The target is a homolog of the protein translation factor SUI1. Its binding site runs from a lysine-rich helix across several strands and the loops beside them.

Target sequence: MDLQDQLKNLFPDHEPETPEPTAAEKSDIWLQDDPIICKYEKRKGKPITILEGYNGAESDFKKLAKELKTKLSVGGSFKNGQIIIQGDYRDRIMTLLKEKGFSVKRVGG

Starting antibody Fv: VH: EVQLVESGGGLIQPGGSLRLSCAASGFDIDDYDMSWVRQAPGKGLEWVSVIDTEGDTYYADSVKGRFTISRDNSKNTLYLQMSSLRAEDTAVYYCARSDFGDLEYWGQGTMVTVSS VL: DIQMTQSPFTLSASVGDRVTITCRASQSIFGDLNWYQQKPGKAPKLLIYAATNLQSGVPSRFSGSESGTDFTLTISSLQPEDFATYYCQQALTLVTTFGQGTKVEIK

Predicted structure:
Amino acid sequence: MDLQDQLKNLFPDHEPETPEPTAAEKSDIWLQDDPIICKYEKRKGKPITILEGYNGAESDFKKLAKELKTKLSVGGSFKNGQIIIQGDYRDRIMTLLKEKGFSVKRVGG
Amino acid sequence: EVQLVESGGGLIQPGGSLRLSCAASGFDIDDYDMSWVRQAPGKGLEWVSVIDTEGDTYYADSVKGRFTISRDNSKNTLYLQMSSLRAEDTAVYYCARSDFGDLEYWGQGTMVTVSS
Amino acid sequence: DIQMTQSPFTLSASVGDRVTITCRASQSIFGDLNWYQQKPGKAPKLLIYAATNLQSGVPSRFSGSESGTDFTLTISSLQPEDFATYYCQQALTLVTTFGQGTKVEIK
């Protein structure tokens, strides 16, 4: 293994390969090809971020909702196939989803 | 029409346990996030715990590991099981219905006094 | 945690006065700030949600405004029933936080 191969092993350039904190955090969520839609709305005067368009198991998308609420420490809900997060967190949420291996599409509000 | 009525407060020694109840009417308790907020005598408001519509629970650091929020949908009742009580837990305890963190409806409160 | 710094802690005023109470968040909360009124022996009452929206049944003399992380509650002409303690609350995070309160007293 030459030096350049060793540097590649030390400095991976693939986004989804960054940290795997524990084996218990391994996702078993199905990674669909179509993007998850990440959009903004206002409800009762409050900015909210909405995720939709997941075609896999609903229970997996609900677990994702709980993970996002926990990581962002914000309020939110899961309703009618949508994850609803309080605040305009599109950029942060899109980063988290890309780290998990999803395609994401931002829709402006 | 929306009403929340707390009960179960009282005088307890440090280290003791109490269960607070909050009977809800005018809405289904599993359709909203439900919160406990407390207020020590002469002090401000402090959030304690929330149970969301999916049944997930969250706690203030000051009570984590000692308090358990739960609900019984068949009785339309919210609970707060308190254990390992301390003097600093002395407060009026309110239940409140939450809508994205907005505490629109509150009960009248129930007093918990922790004193030796 | 998001700290809510509320001022003043105590305010003396007369009926008819214009009263302003301020609240500052330690970070952006996307305008997710509520104002509550509490009278002695009673539960808090929601007055304003999302910084500027009056809750149903709240008199129009109450108003809220925001500028960045600075928020105000204004009572345009203080009435006898408005002598109470007022709290701001950031409602963005799961660990919601309240300001320490402002007691509005009769002068």
């Amino acid at each position: 293994m030459d030096l350049q191969d060793q540097l590649k092993n030390l400095f991976p350039d693939h986004e989804p390969e960054t940290p795997e904190p524990t084996a218990a955090e391994k996702s078993d969520i199905w990674l669909q090809d179509d993007p998850i839609i990440c959009k903004y709305e206002k409800r009762k005067g409050k900015p909210i971020t909405i995720l939709e368009g997941y075609n896999g198991a609903e229970s997996d998308f609900k677990k994702l909702a709980k993970e996002l609420k926990t990581k962002l420490s914000v309020g939110g809900s899961f309703k009618n196939g949508q994850i609803i997060i309080q605040g305009d967190y599109r950029d942060r949420i899109m980063t988290l989803l890309k780290e998990k291996g999803f395609s994401v599409k931002r829709v402006g509000g | 029409e929306v009403q929340l009525v707390e009960s179960g407060g009282g005088l307890i020694q440090p280290g003791g346990s109490l269960r607070l109840s909050c009977a809800a009417s005018g809405f289904d308790i599993d359709d909203y996030d439900m919160s406990w907020v407390r207020q020590a005598p002469g002090k401000g408001l402090e959030w304690v715990s929330v149970i969301d519509t999916e049944g997930d629970t969250y706690y203030a650091d000051s009570v984590k590991g000692r308090f358990t929020i739960s609900r019984d949908n068949s009785k339309n009742t919210l609970y707060l099981q308190m254990s390992s009580l301390r003097a600093e837990d002395t407060a009026v305890y309110y239940c409140a219905r939450s809508d994205f963190g907005d505490l629109e409806y509150w009960g009248q409160g129930t007093m918990v006094t922790v004193s030796s | 945690d998001i700290q809510m710094t509320q001022s003043p802690f105590t305010l003396s005023a007369s009926v008819g006065d214009r009263v302003t109470i301020t609240c500052r968040a330690s970070q952006s909360i996307f305008g997710d700030l509520n104002w509550y009124q509490q009278k002695p022996g009673k539960a808090p009452k929601l007055l304003i949600y999302a910084a500027t929206n009056l809750q149903s049944g709240v008199p129009s003399r109450f108003s809220g405004s925001e500028s960045g992380t600075d928020f105000t509650l204004t009572i345009s002409s203080l009435q006898p029933e408005d002598f109470a303690t007022y709290y701001c609350q950031q409602a963005l995070t799961l660990v919601t936080t309240f300001g320490q309160g402002t007691k509005v007293e009769i002068k």

Numbering is sequential along each chain and follows no antibody scheme. Binder residues are marked heavy-chain or light-chain, and unmarked residues belong to the target. All structures and outcomes here come from computational prediction, and none is measured.

The target's helix presents Lys62, Lys66 and Lys69, while Arg43, Lys44 and Lys46 form another basic patch. The stretches Ser73 to Phe78 and Gln86 to Tyr89 supply much of the remaining surface.

## Round 1

The mutations are heavy-chain Phe100His + light-chain Phe30Tyr + light-chain Leu92Val. In the starting design, the first parent, heavy-chain Phe100 rests on Ile84 and Gln86, light-chain Phe30 covers Pro47 and Gly87 to Tyr89, and light-chain Leu92 touches Val74 and Gln86. Provided all three mutations are present, the binder's hold is predicted to loosen greatly.

No reliable pose emerges, so contacts cannot show which mutation is responsible.

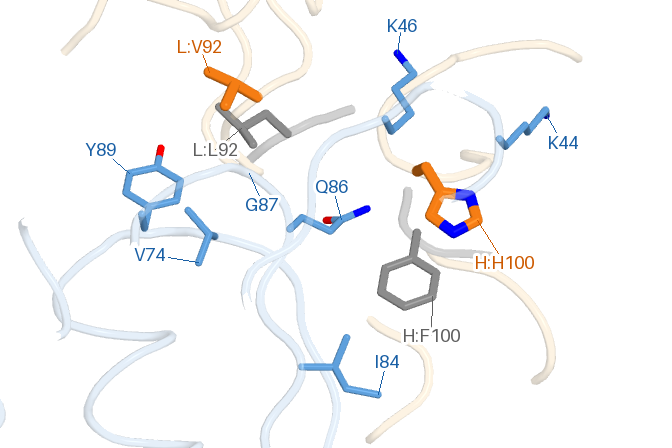
Heavy-chain Phe100His and light-chain Leu92Val near target Val74, Ile84 and Gln86, with old side chains gray, new ones orange and target residues blue. Each close-up shows one of several predicted models, with close polar atoms joined by dashes; the text follows the consensus of the predictions, so the two can differ.

## Round 2

Heavy-chain Glu54Tyr + Asp99Tyr replaces acids that form salt bridges with Lys62 and Lys44, respectively. The prediction flags this pair as probably far looser than the parent.

The binder cannot be placed with confidence. Removing negative charge opposite a basic surface is a plausible cause.

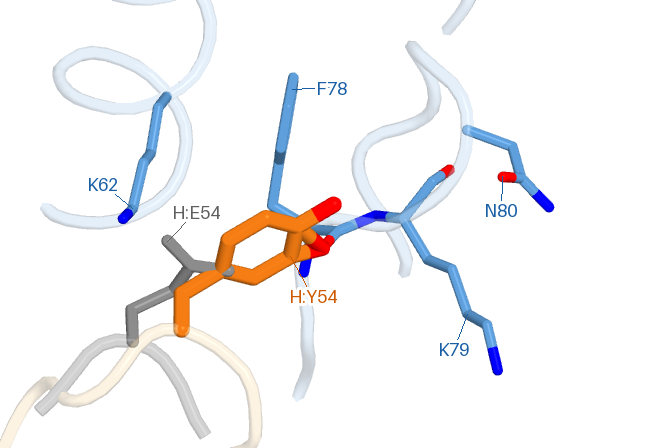
Heavy-chain Glu54Tyr near target Lys62 and Phe78.

## Round 3

Light-chain Leu92Glu changes the CDR-L3 leucine that lies against Val74 and Gln86 and pairs backbones with Gly75. The variant's predicted affinity sinks far below the parent's.

There is no dependable pose to inspect, but a carboxylate probably pays a high price for shedding water beside Val74.

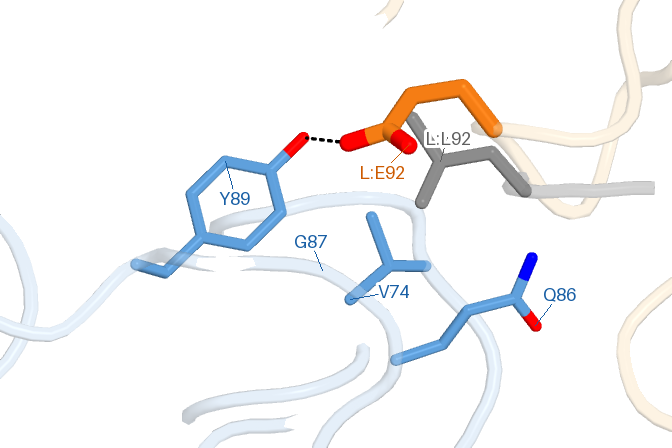
Light-chain Leu92Glu near target Val74, Gln86 and Tyr89.

## Round 4

Light-chain Phe30Gln + Ala91Gly alters the CDR-L1 ring over Pro47 and Gly87 to Tyr89, along with an alanine whose backbone hydrogen-bonds to Gln86. Seemingly, the variant's modelled affinity is higher than the parent's, and it becomes the new parent.

The glutamine lies along Gly87 and Asp88 and hydrogen-bonds to the Asp88 backbone, while the glycine keeps the bond to Gln86. A polar side chain may suit this loop's backbone better than a ring, though neither mutation is tested alone. The gain comes despite the loss of the Lys62 salt bridge and the Gly75 backbone pairing.

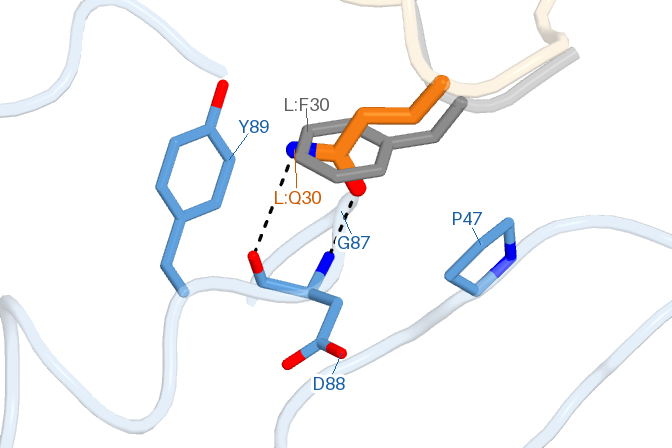
Light-chain Phe30Gln near target Gly87, Asp88 and Tyr89.

## Round 5

This round combines heavy-chain Asp52Trp + light-chain Leu92Arg + light-chain Leu94Phe. The aspartate pairs with Lys69, the first leucine touches Gln86, and the second lies along Ser73 to Gly75. Swapped into the parent, the set severely impairs predicted binding.

The tryptophan only leans on Lys69, the arginine hydrogen-bonds to Tyr89, and the phenylalanine touches Ser73 and Val74. The lost salt bridge may matter, as may placing a charge at light-chain position 92 again.

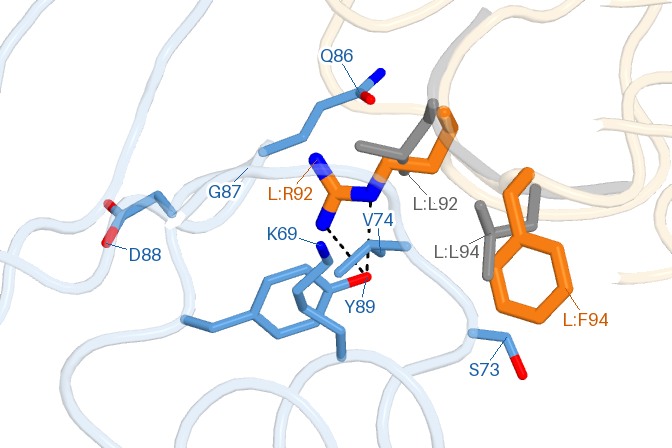
Light-chain Leu92Arg and Leu94Phe near target Ser73, Val74 and Tyr89.

## Round 6

Light-chain Leu94Pro replaces the leucine that spans Ser73 to Gly75 and shares a backbone hydrogen bond with Ser73. With the proline present, the binder's hold is expected to tighten, and the mutation is carried forward.

Proline has no backbone NH and gives up that bond, but stays against Val74 and Gly75. Elsewhere, heavy-chain Glu54 gains a hydrogen bond to the Phe78 backbone, and heavy-chain Asp56 a salt bridge to Lys69. A stiffer CDR-L3 may help seat the whole Fv.

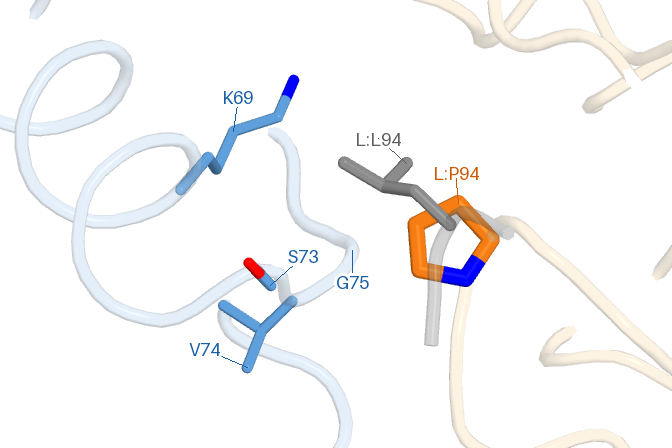
Light-chain Leu94Pro near target Ser73, Val74 and Gly75.

## Round 7

The mutations are heavy-chain Glu54Asp + light-chain Asp32Tyr + light-chain Thr93Ser. In this parent the glutamate reaches Lys62, Ser77 and Phe78, the aspartate bonds to Lys46 and Gln86, and the threonine grazes Ser73. The prediction marks the combination as probably tighter than the parent, which it replaces.

Heavy-chain Asp54 keeps the Phe78 backbone bond and forms its salt bridge with Lys69 in place of Lys62. Light-chain Tyr32 lies across Lys46, Pro47 and Gln86, hydrogen-bonding to the Pro47 and Gly87 backbones, while the serine remains peripheral. Both the shorter acid and the broader ring could contribute.

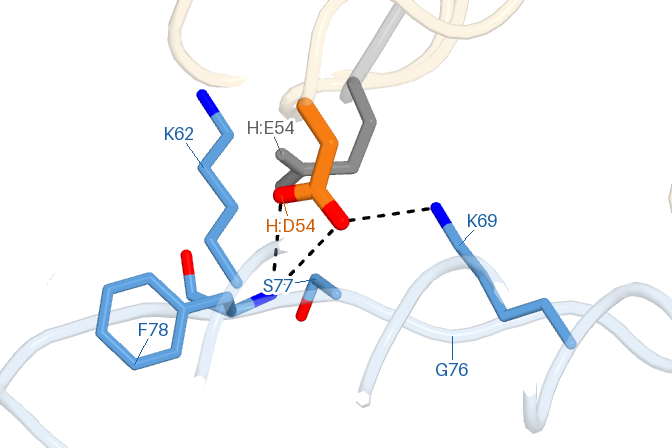
Heavy-chain Glu54Asp near target Lys62, Lys69 and Phe78.

## Round 8

Heavy-chain Phe100His changes the CDR-H3 residue that now rests on Ile48 and bonds to Lys46 through its backbone. The variant's computed affinity stays about level with the parent's, so the parent is retained.

Histidine contacts Arg43 instead and preserves the backbone bond, which may matter more than the ring's identity.

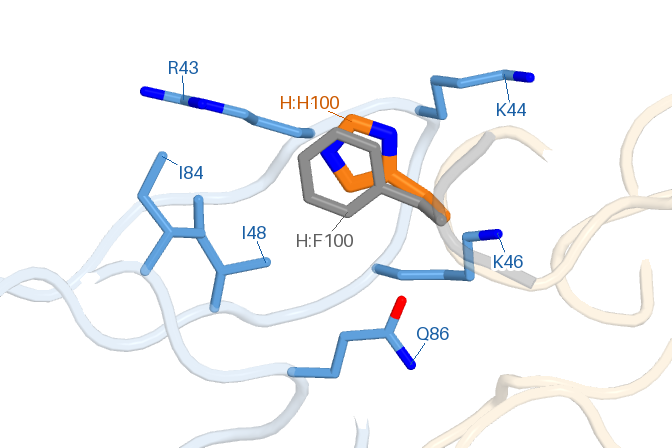
Heavy-chain Phe100His near target Arg43, Lys46 and Ile48.

## Round 9

Light-chain Tyr32Trp enlarges the ring that covers Lys46, Pro47 and Gln86 and bonds to the Pro47 and Gly87 backbones. Predicted affinity seems much the same as the parent's, and the tyrosine stays.

Tryptophan extends to Ile48 but drops the Gly87 bond, and light-chain Gln30 loses its bond to Tyr89. The gains and losses may cancel.

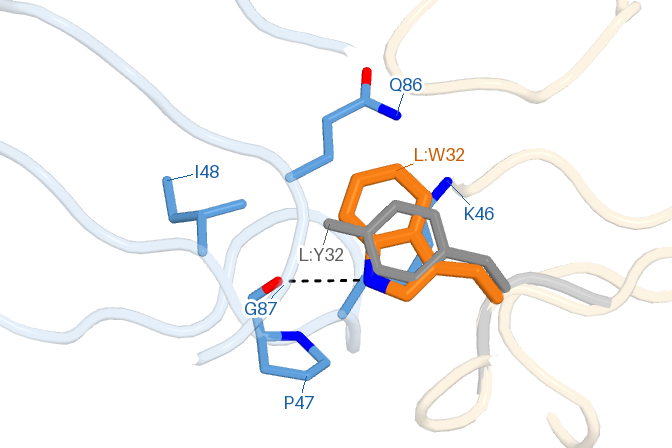
Light-chain Tyr32Trp near target Lys46, Pro47 and Ile48.

## Round 10

Next comes heavy-chain Asp102Tyr + light-chain Gln30Lys + light-chain Pro94Lys. The aspartate bridges Lys44 and Lys46, the glutamine bonds to Asp88 and Tyr89, and the proline sits on Val74 and Gly75. Introduced into the parent, these mutations sharply weaken modelled binding.

The tyrosine merely touches Lys44. Light-chain Lys30 loses the glutamine's hydrogen bonds, and light-chain Lys94 leaves Val74 and bonds to the Gly76 backbone. Losing an acid while adding lysines probably works against so basic a site.

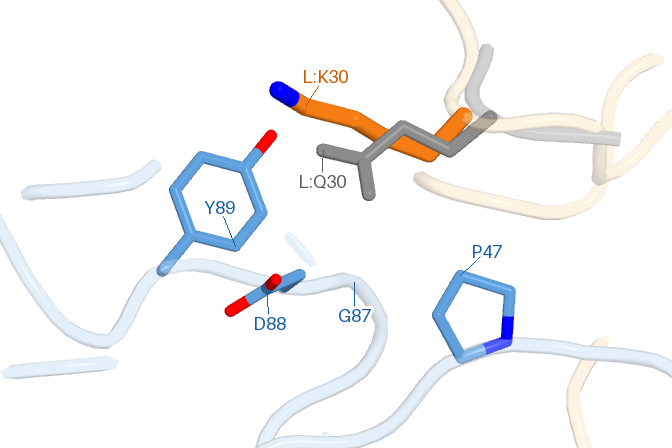
Light-chain Gln30Lys near target Gly87, Asp88 and Tyr89.

## Round 11

Heavy-chain Glu104Asp + light-chain Tyr32Phe shortens an acid that only brushes Lys44 and removes the hydroxyl from the tyrosine bonded to Pro47 and Gly87. Provided both are present, the binder's hold is predicted to stay about the same, and neither is kept.

The aspartate makes no lasting contact. Phenylalanine still covers Lys46, Pro47 and Gln86 without hydrogen bonds, suggesting that the ring does most of the work.

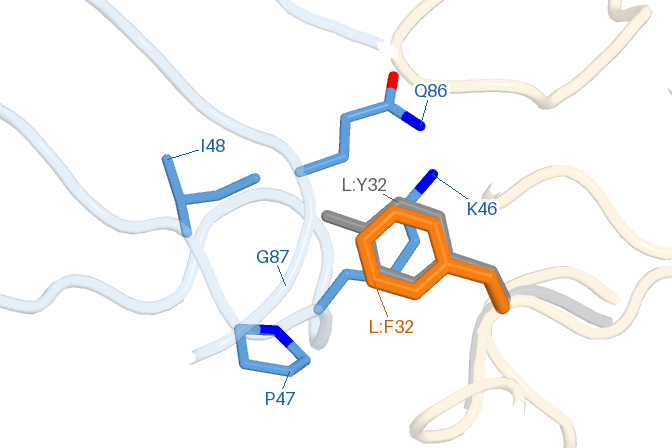
Light-chain Tyr32Phe near target Pro47, Gln86 and Gly87.

## Round 12

The mutations are heavy-chain Asp56Gly + heavy-chain Tyr58Trp + light-chain Tyr49Leu. The aspartate pairs with Lys66 and Lys69, the first tyrosine skims Lys69, and the second, in the framework, rests on Lys44. The set is flagged as probably looser than the parent in the prediction.

Glycine loses steady contact, tryptophan stays marginal, and leucine still meets Lys44. Heavy-chain Asp54 also loses its packing against Ser77 and Phe78, so a disturbed CDR-H2 may be the cause.

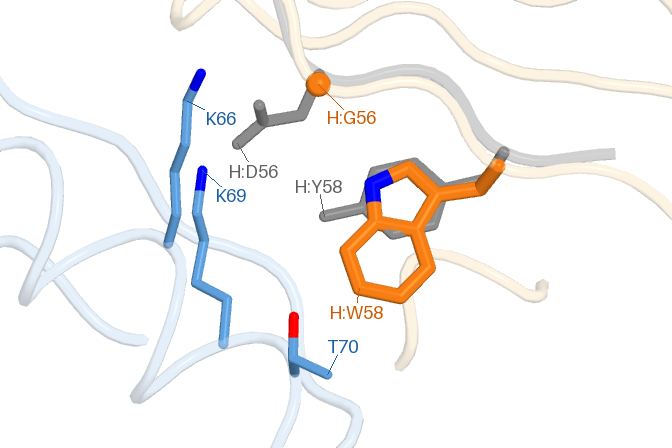
Heavy-chain Asp56Gly and Tyr58Trp near target Lys66, Lys69 and Thr70.

## Round 13

Heavy-chain Asp56Tyr changes only the acid paired with Lys66 and Lys69. The variant's expected affinity remains roughly level with that of the parent, which stays in place.

The tyrosine lies against Lys66, and heavy-chain Tyr58 gains a hydrogen bond to the same lysine. These contacts may offset the lost salt bridges.

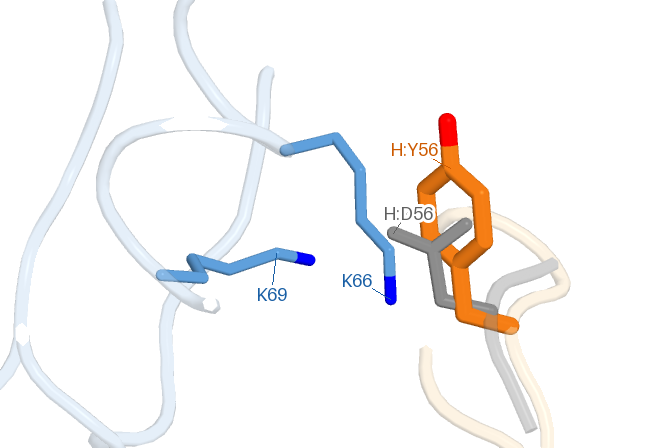
Heavy-chain Asp56Tyr near target Lys66 and Lys69.

## Round 14

Heavy-chain Asp54Tyr replaces the acid that pairs with Lys69, touches Lys62 and Ser77, and bonds to the Phe78 backbone. Compared with the parent's, the variant's computed affinity appears lower.

Tyrosine contacts Ala65 and Lys69 and bonds to the Ser77 and Phe78 backbones. However, Lys69 loses its salt bridges to this position and to heavy-chain Asp56, and the neutral contacts apparently cannot compensate.

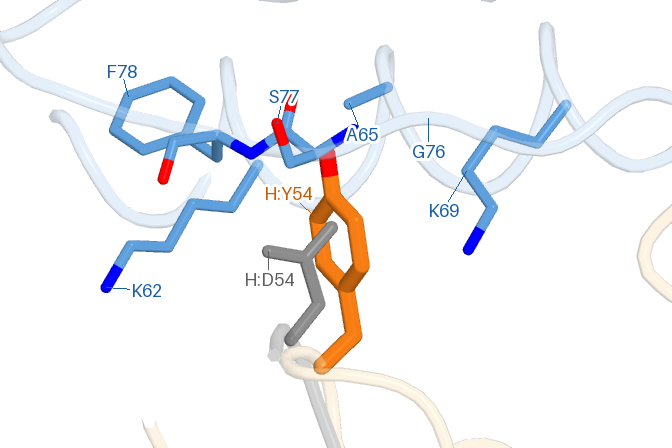
Heavy-chain Asp54Tyr near target Ala65, Lys69, Ser77 and Phe78.

## Round 15

Heavy-chain Phe100Leu exchanges the ring on Ile48 for an aliphatic side chain. Swapped into the parent, it leaves predicted binding essentially unaltered and is not adopted.

Leucine touches Arg43, Lys44 and Gln86. As with histidine, the backbone bond to Lys46 survives, which may explain the tolerance.

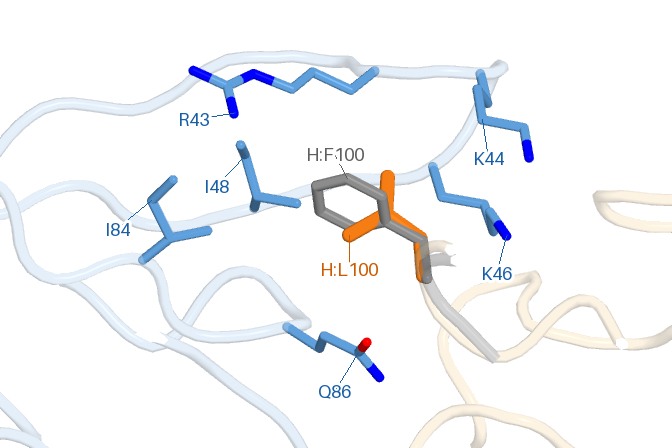
Heavy-chain Phe100Leu near target Arg43, Lys44, Lys46 and Gln86.

## Round 16

Heavy-chain Asp54His + Asp56Thr + Asp102Gln replaces acids facing both basic patches: the first pairs with Lys69, the second with Lys66 and Lys69, and the third with Lys44 and Lys46. With all three mutations in place, the binder's hold is expected to loosen greatly.

Histidine remains against the helix, threonine hardly reaches Lys66, and glutamine hydrogen-bonds to Lys46. Heavy-chain Glu104 picks up a salt bridge to Lys44, but the combined loss of charge probably outweighs it.

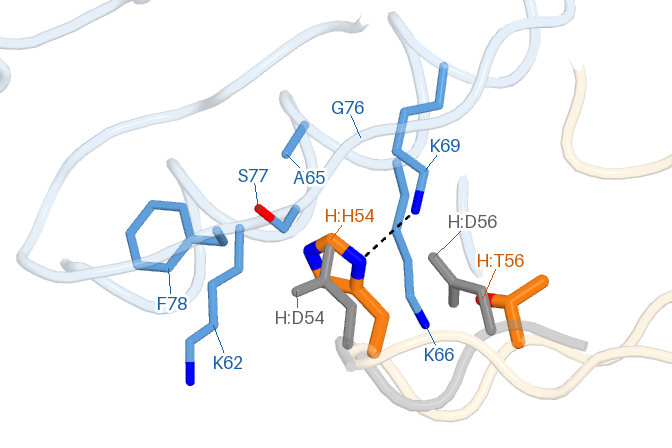
Heavy-chain Asp54His and Asp56Thr near target Lys66, Lys69 and Phe78.

## Round 17

Heavy-chain Asp99Trp + Phe100Tyr alters an acid paired with Lys44 and the neighbouring ring on Ile48. The prediction flags the pair as probably indistinguishable from the parent, which is retained.

Tryptophan lies along Lys44, while tyrosine keeps the Ile48 and Lys46 contacts and hydrogen-bonds to Arg43. This acid may be dispensable because heavy-chain Asp102 also pairs with Lys44.

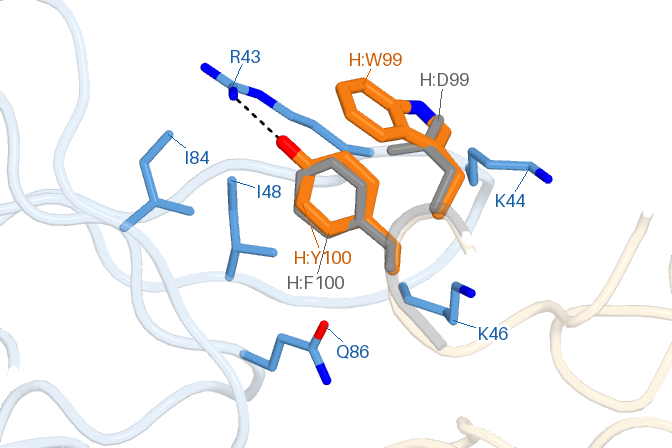
Heavy-chain Asp99Trp and Phe100Tyr near target Arg43, Lys44 and Ile48.

## The resulting design

The best design is the one from round 7, carrying heavy-chain Glu54Asp and light-chain Phe30Gln + Asp32Tyr + Ala91Gly + Thr93Ser + Leu94Pro. Its interface is modelled with confidence, and its predicted binding is far better than the starting design's.

Final sequence: VH: EVQLVESGGGLIQPGGSLRLSCAASGFDIDDYDMSWVRQAPGKGLEWVSVIDTDGDTYYADSVKGRFTISRDNSKNTLYLQMSSLRAEDTAVYYCARSDFGDLEYWGQGTMVTVSS VL: DIQMTQSPFTLSASVGDRVTITCRASQSIQGYLNWYQQKPGKAPKLLIYAATNLQSGVPSRFSGSESGTDFTLTISSLQPEDFATYYCQQGLSPVTTFGQGTKVEIK

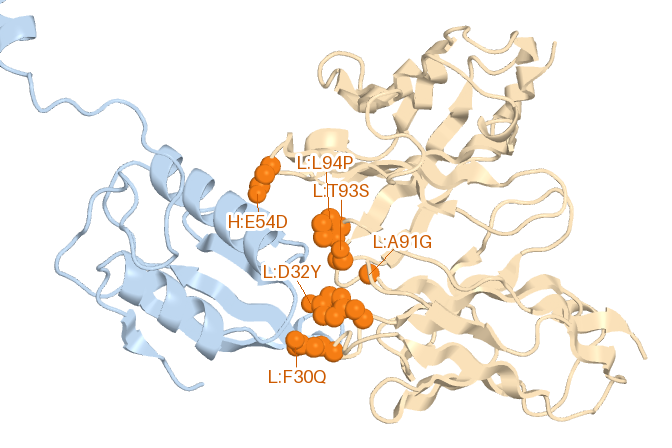
The final complex, with the target pale blue, the binder pale orange and side chains that differ from the start as orange spheres.

## What the target wants

On the heavy chain, the predictions favor acids facing the target's lysines. Heavy-chain Asp52, Asp54 and Asp56 surround Lys69, and heavy-chain Asp102 bridges Lys44 and Lys46. The evidence is cleanest for heavy-chain Asp54, since heavy-chain positions 52 and 102 change only alongside others. Heavy-chain position 56 tolerates tyrosine, and 99 tolerates tryptophan when 100 is tyrosine. Heavy-chain position 100 also accepts histidine or leucine, with its backbone bond to Lys46 intact.

On the light chain, they favor uncharged residues: an aromatic ring at 32 over Lys46, Pro47 and Gln86, leucine at 92 beside Val74, and proline at 94 against Val74 and Gly75. Glutamine at 30, bonding to Asp88 and Tyr89, is favored together with glycine at 91.

The predictions argue against a charge at light-chain position 92, a bulky ring in place of heavy-chain Asp54, and combinations that strip several acids or add lysines opposite this basic surface.